# Nanobody interface chemistry on a 2'-5' RNA ligase family protein

This site on a 2'-5' RNA ligase family protein from Glutamicibacter mixes nonpolar side chains with acidic groups, amides and exposed backbone, much of it in loops. A binder must cover the nonpolar surfaces while compensating the polar groups for the water they lose. All structures and binding effects here are model predictions, and experiments might show otherwise.

Target sequence: MEYTLGVVIPVPQPHRDALRAWRQEFGGAATEPIAPHITLVSGSYLNTWEKAAAQVRQVASGMKPFTIELGAARTFRPASDVVYLPLLSGADQCWAPHRQLLGDALRHESGFAYHPHLTIAQNVPAQQLDAAQARLAQVQMAFEADQVQLFDTRGGEWNLSEDIALG

Starting nanobody (VHH): QVQLQESGGGLVQAGGSLRLSCAASGYGTNFAARGWYRQAPGKEREFVAAINKDGSTRYADSVKGRFTISRDNAKNTVYLQMNSLKPEDTAVYYCAARAIDDDPLSYWGQGTQVTVSS

Predicted starting complex, target first:
Amino acid sequence: MEYTLGVVIPVPQPHRDALRAWRQEFGGAATEPIAPHITLVSGSYLNTWEKAAAQVRQVASGMKPFTIELGAARTFRPASDVVYLPLLSGADQCWAPHRQLLGDALRHESGFAYHPHLTIAQNVPAQQLDAAQARLAQVQMAFEADQVQLFDTRGGEWNLSEDIALG
Amino acid sequence: QVQLQESGGGLVQAGGSLRLSCAASGYGTNFAARGWYRQAPGKEREFVAAINKDGSTRYADSVKGRFTISRDNAKNTVYLQMNSLKPEDTAVYYCAARAIDDDPLSYWGQGTQVTVSS
């Protein structure tokens, strides 16, 4: 399936810069094009871009700002070569809009069941994944999620289209 | 680091054929999908074809029936067989690979020029 859009929760400052530094240190080139975030939908619009964007705005308007707490690094190995930060709180508030965004307007394109998280490193040597997991073994970080971002990915790159406030 | 290297581009007459190759090297080449995009002068980059990890394939409507994507996992290489080429197929062709995790983070090759003369 062609990849056409992404809907994410961005991390605000000051945590954005801290997470970006870790992604730069451990995450390889694949993490550099997009700032640290938690994905709600990564996939395609089913009808038109405009209908998908309207659905995103509608779902965001029904959300309230909420707290996300990120915990110590975990890994999806051996299933996939990924080190990530889990959500200790806020996961249900990601699940609800994830489901609400899907339907006639949007589809989530993944070979895995949806699992809200923040990726630190992927597709790098095992020793680099181990280093990331060890370095971030004591991470505890919290922030308020108060917006979502809609990205246009029709050309294969992530181009920010819209910042959308929650509530 | 992952690197993607395209080869096989060139000049070809309309109605002719070319096969593009994209070799992946470096660590972490277990991708969710491999594919091809193209960009003609003055136009946005557009999707051409993809092959998913499970072997399923997808094609842009403009190339269906003429182009075939395939892979050789032992060589970490994907191919684009382009038949019945038309002048409108003239573009820089980019190999791409989608990272394995939940984000559409992609690795890109440098591109190879395909020019189709009438």

Numbering is sequential along each chain and follows no antibody scheme. Initially, the binder's CDR1 lies against target residues N123 to A126, and its CDR3 reaches target Y3, V82, Q122 and W158, among others. Its framework and CDR2 meet target M1, E2 and G155 to E157. Each variant derives from the best design so far, called the parent.

## 1. Positions 98, 101 and 107

The variant with R to Y at position 98, D to G at 101 and Y to L at 107 shows poorer predicted binding. In the parent, R98 hydrogen-bonds to target Y3, D101 bonds to target H117 and T119, and Y107 rests against target A30 and N123. Losing these polar side-chain bonds may matter, but the variant cannot be placed reliably. The starting design remains the parent.

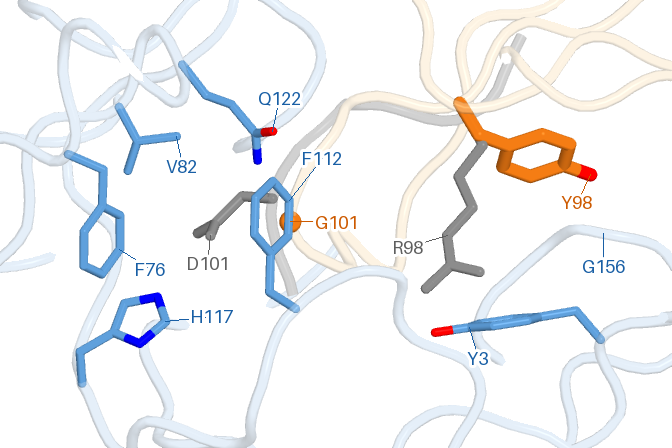
D to G at 101 and R to Y at 98, overlaid on the parent's pose near target Y3, V82 and H117, with old side chains gray, new ones orange and target residues blue. Here and below, any dashes link polar atoms that lie close in one sampled model; the text goes by what most predictions agree on, which may be fewer bonds.

## 2. Positions 58, 99 and 100

After R to Q at position 58, A to F at 99 and I to R at 100, predicted binding is far better than the parent's. Binder Q58 keeps the contact with target M1 and adds hydrogen bonds to the backbone of M1 and E2. Binder F99 spreads across target D81, Q122 and N123, where alanine meets only Q122. Binder R100 lies against target F76, V82 and F112 and hydrogen-bonds to S80, whereas isoleucine contacts S80 and V82 and bonds through its backbone to N123.

Binder D101 shifts to target S110 and G111, losing its bonds to H117 and T119, and binder D103 loses its bond to target H37. Broader packing plausibly outweighs these losses, although no single replacement can be credited. All three are carried forward.

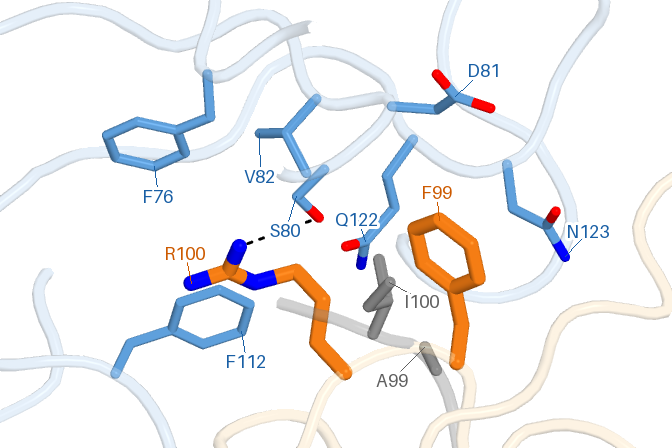
I to R at 100 and A to F at 99, with target F76, S80, V82, F112 and Q122.

## 3. Positions 27, 103 and 107

After Y to R at position 27, D to G at 103 and Y to F at 107, the binder is predicted to hold the target far more loosely than the parent does. The pose changes. R27 loses tyrosine's packing against target N123 to P125, and F107 keeps neither the contact with target A29 nor the bond to N123. G103 only grazes the target, whereas aspartate bonds to target Q122. Any of these losses could contribute, and the parent stays.

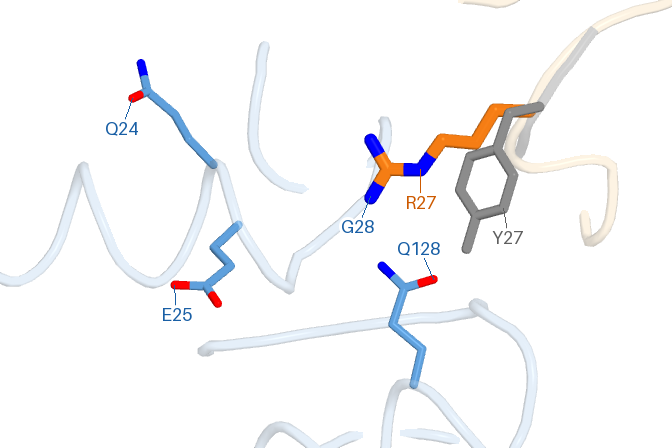
Y to R at 27, with the parent overlaid on the new pose near target Q24, E25 and Q128.

## 4. Position 103

The variant with D to H at position 103 shows essentially unchanged predicted binding. Histidine preserves the hydrogen bond to target Q122 and adds packing against T119 and Q122, without evident benefit. A negative charge therefore seems unnecessary here. The replacement is not retained.

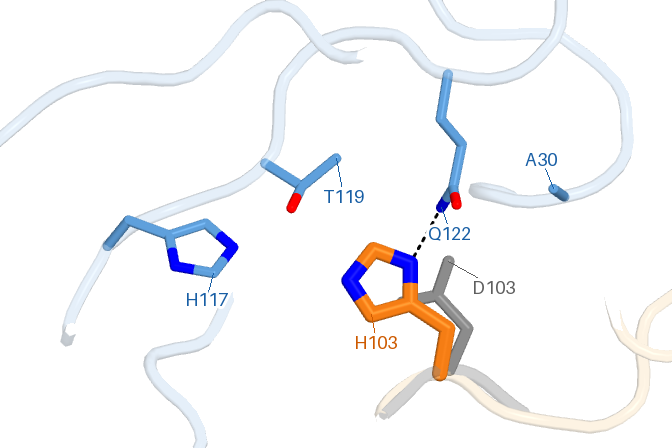
D to H at 103, with target H117, T119 and Q122.

## 5. Position 104

After P to S at position 104, computed binding is far worse than the parent's. The proline sits against target W158, while the serine variant has no dependable placement. Proline offers a nonpolar ring to the indole and restricts the CDR3 backbone, so serine probably sacrifices packing, loop shape or both. Proline stays.

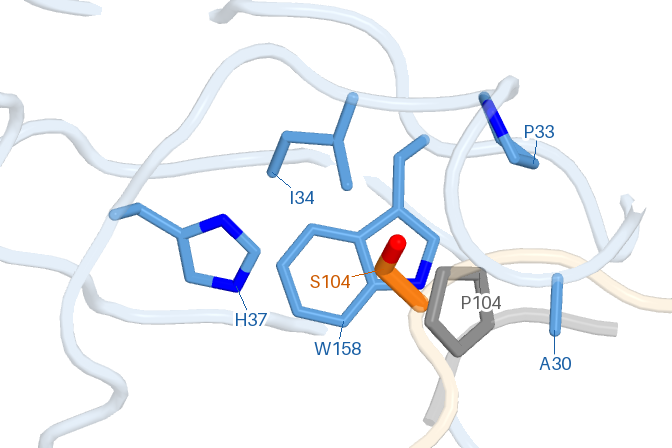
P to S at 104, overlaid on the parent's pose near target P33, I34 and W158.

## 6. Positions 27, 101 and 106

After Y to L at position 27, D to Y at 101 and S to Q at 106, the binder is expected to hold the target far more loosely. The parent's Y27 covers target N123 to P125, its D101 bonds to target Y3 and G111, and its S106 touches target A30. Larger residues at 101 and 106 may crowd the interface, but the new geometry is uncertain. The parent is kept.

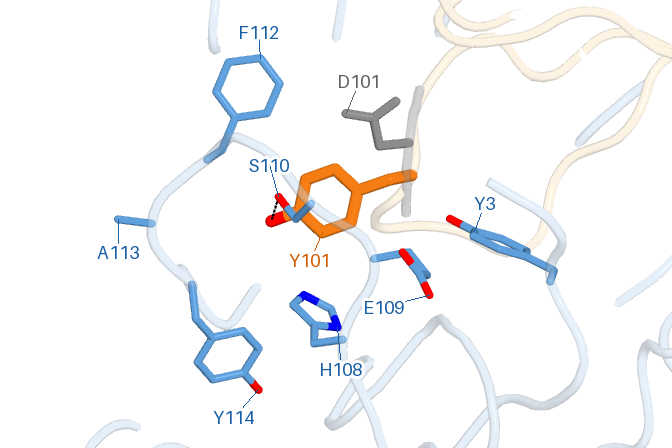
D to Y at 101, with target Y3, E109, S110 and F112.

## 7. Positions 59, 103 and 105

The variant with Y to W at position 59, D to S at 103 and L to I at 105 shows better predicted binding. Neither residue at 59 contacts the target consistently, and I105 meets target G156 as leucine does. S103 gives up the bond to target Q122 and only brushes S42. These contacts do not explain the gain. This variant becomes the parent.

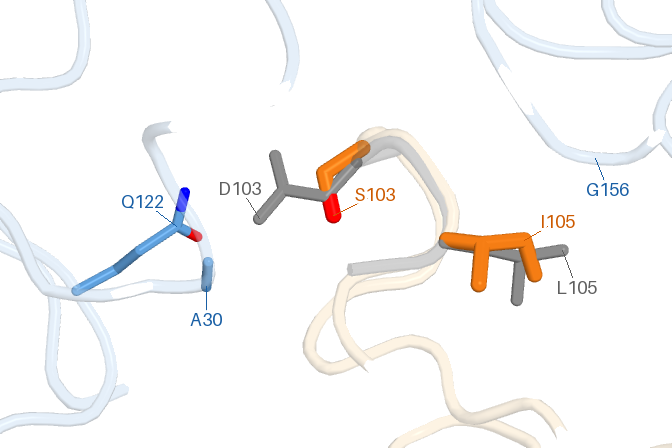
L to I at 105 and D to S at 103, with target A30, Q122 and G156.

## 8. Positions 101, 103 and 107

After D to Q at position 101, S to R at 103 and Y to S at 107, modelled binding is far worse than the parent's. No reliable arrangement emerges. The replacements may disturb the bond from binder D101 to the target G111 backbone, introduce excess bulk at 103, or remove binder Y107's contacts with target A29 and N123. None is kept.

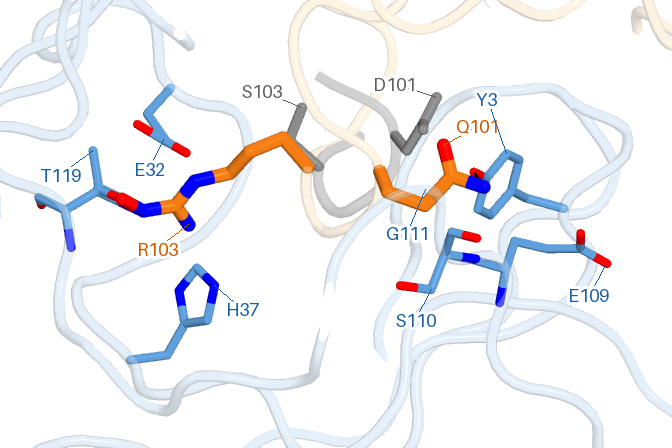
D to Q at 101 and S to R at 103, with target Y3, H37, S110 and G111.

## 9. Positions 27, 104 and 107

After Y to D at position 27, P to L at 104 and Y to R at 107, the binder's predicted hold is far looser than the parent's. Charged residues replace the rings that meet target V124, P125 and A29, and the proline against target P33 and W158 is lost. The pose is unresolved, though variant 5 suggests that losing proline could be costly by itself. The parent stays.

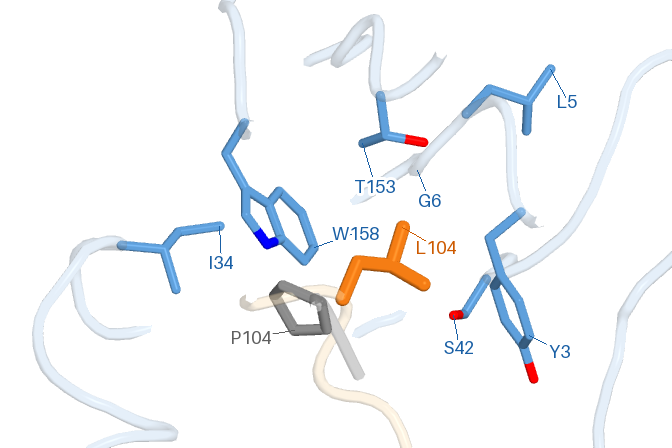
P to L at 104, with target Y3, I34 and W158.

## 10. Position 52

The variant with N to G at position 52 shows better predicted binding. Glycine loses asparagine's contact with target M1. Elsewhere, binder R45 gains packing against target E157, and binder Q58 gains packing against target E2 while losing its bond to the M1 backbone. Removing the side chain may let this face of the binder settle more favorably. G52 is carried forward.

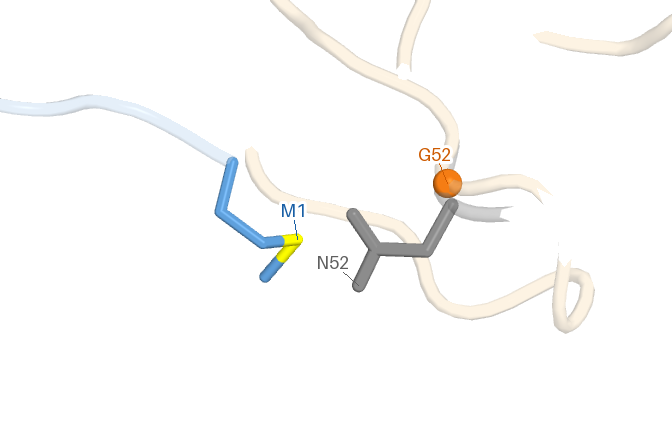
N to G at 52, with target M1.

## 11. Position 100

After R to T at position 100, predicted binding is far worse than the parent's. Arginine hydrogen-bonds to target S80 and lies against V82 and F112, whereas threonine only skims S80 and Q122. The short side chain apparently cannot combine polar bonding with reach into the nonpolar patch. Arginine is retained.

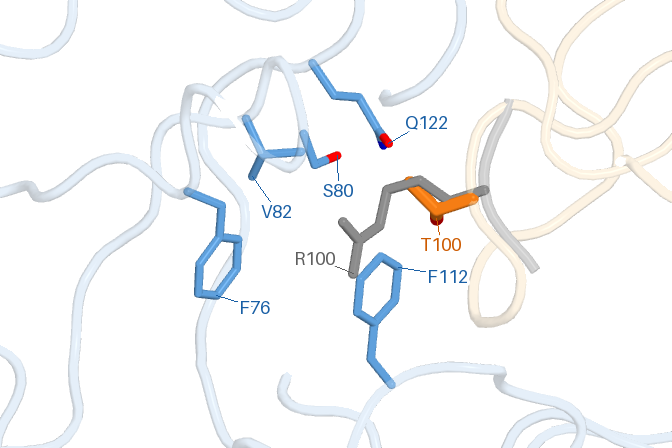
R to T at 100, with target S80, V82, F112 and Q122.

## 12. Position 57

After T to N at position 57, the binder is predicted to hold the target about as tightly as the parent does. Threonine makes only marginal contact with target M1, and asparagine has no persistent partner, which fits a peripheral role. The parent is unchanged.

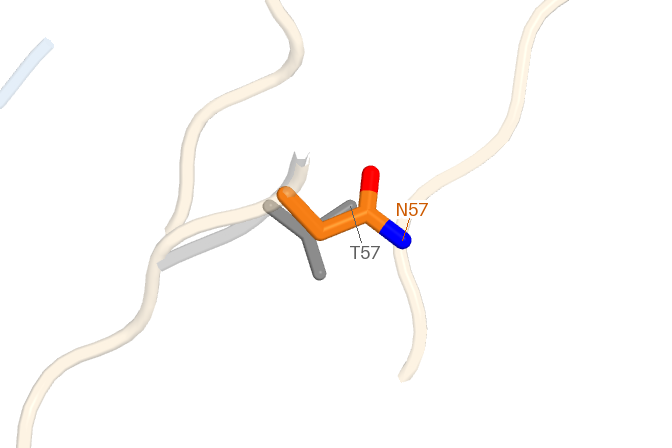
T to N at 57, with no target residue close enough to be drawn.

## 13. Positions 58, 100 and 106

The variant with Q to R at position 58, R to L at 100 and S to H at 106 shows far poorer predicted binding. Its placement is uncertain. Leucine cannot reproduce arginine's side-chain bond to target S80, the bond from binder Q58 to the target E2 backbone may be lost, and histidine may crowd target A30. These effects cannot be separated, and the parent stays.

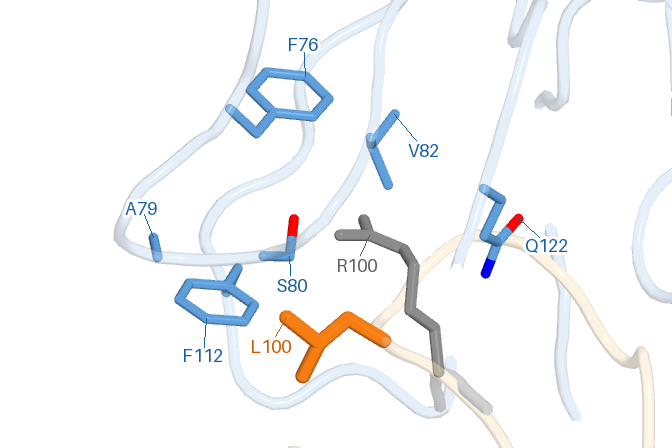
R to L at 100, with target F76, S80, V82 and F112.

## 14. Positions 27, 99 and 106

After Y to F at position 27, F to Q at 99 and S to M at 106, computed binding is far worse than the parent's. Position 27 stays aromatic, but the binder loses the ring that covers target Q122 and N123 and gains bulk where serine meets target A30. Without a trustworthy pose, these remain only possible causes. The variant is set aside.

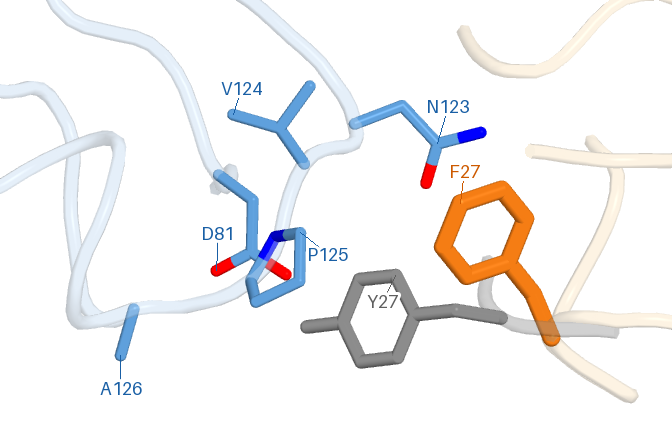
Y to F at 27, overlaid on the parent's pose near target N123, V124 and P125.

## 15. Positions 27, 28 and 102

After Y to W at position 27, G to R at 28 and D to Y at 102, the binder is expected to hold the target far more loosely. In the parent, Y27 and the G28 backbone both engage target N123, while D102 lightly touches target Y3, S42 and H108 to S110. Every replacement adds bulk, so crowding is plausible, although the complex is poorly defined. The parent is kept.

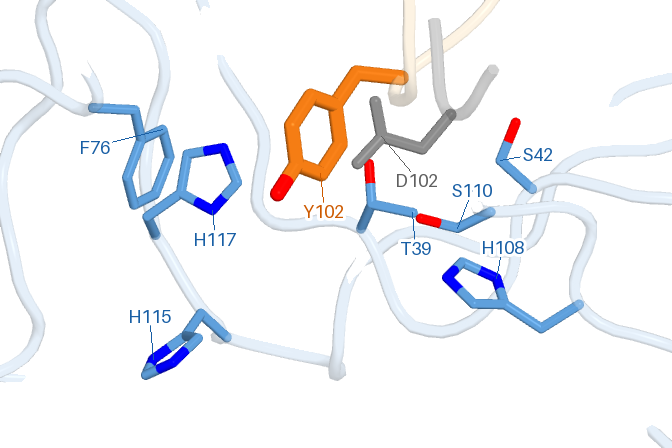
D to Y at 102, with target S42, H108, S110 and H117.

## 16. Positions 100, 102 and 107

The variant with R to S at position 100, D to S at 102 and Y to Q at 107 shows far poorer predicted binding. It cannot be positioned with confidence. Serine at 100 probably falls short of target V82 and F112, as threonine does, and losing the ring beside target A29 may add to the cost. The replacements are not retained.

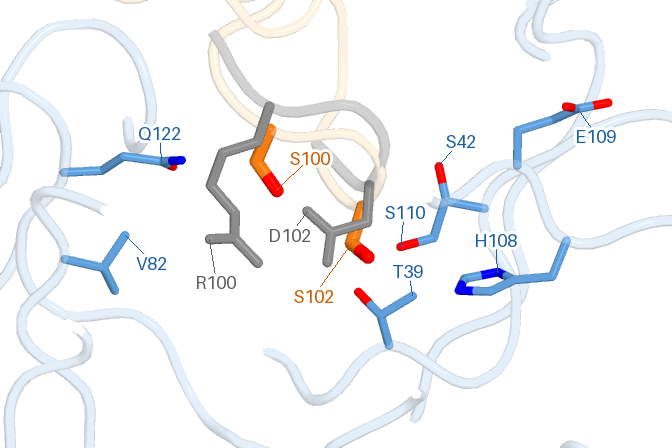
D to S at 102 and R to S at 100, with target S42, V82, S110 and Q122.

## The resulting design

Variant 10 is the best overall, differing from the start by G52, Q58, W59, F99, R100, S103 and I105. Its predicted binding is far better than the starting design's, and its interface is modelled with moderate confidence.

Final sequence: QVQLQESGGGLVQAGGSLRLSCAASGYGTNFAARGWYRQAPGKEREFVAAIGKDGSTQWADSVKGRFTISRDNAKNTVYLQMNSLKPEDTAVYYCAARFRDDSPISYWGQGTQVTVSS

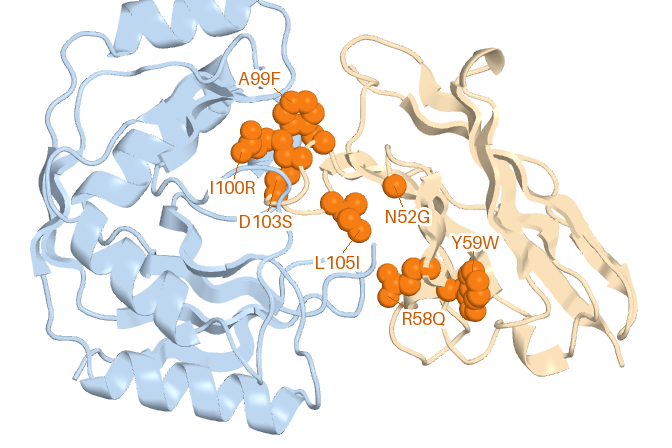
The whole final complex, with the target pale blue, the binder pale orange and side chains that differ from the start as orange spheres.

## What the target wants from a binder

The clearest preferences lie in CDR3. The predictions favor a long, hydrogen-bonding arginine at binder position 100, spanning target S80, V82 and F112, and proline at 104 against target P33 and W158. In CDR2, glycine is favored over asparagine at 52.

Evidence from grouped replacements is less direct. It supports aromatic binder residues Y27, F99 and Y107 around target N123, binder D101 against target S110 and G111, and binder Q58 at the target's N-terminus. The modelled framework adds Y37 and W108 against target G156, and a salt bridge from R45 to target E157, none of them tested by replacement.

Binder positions 57 and 103 tolerate some change. The predictions argue against shortening R100 or replacing P104 and, more tentatively, against removing the aromatic rings or enlarging binder G28 and S106.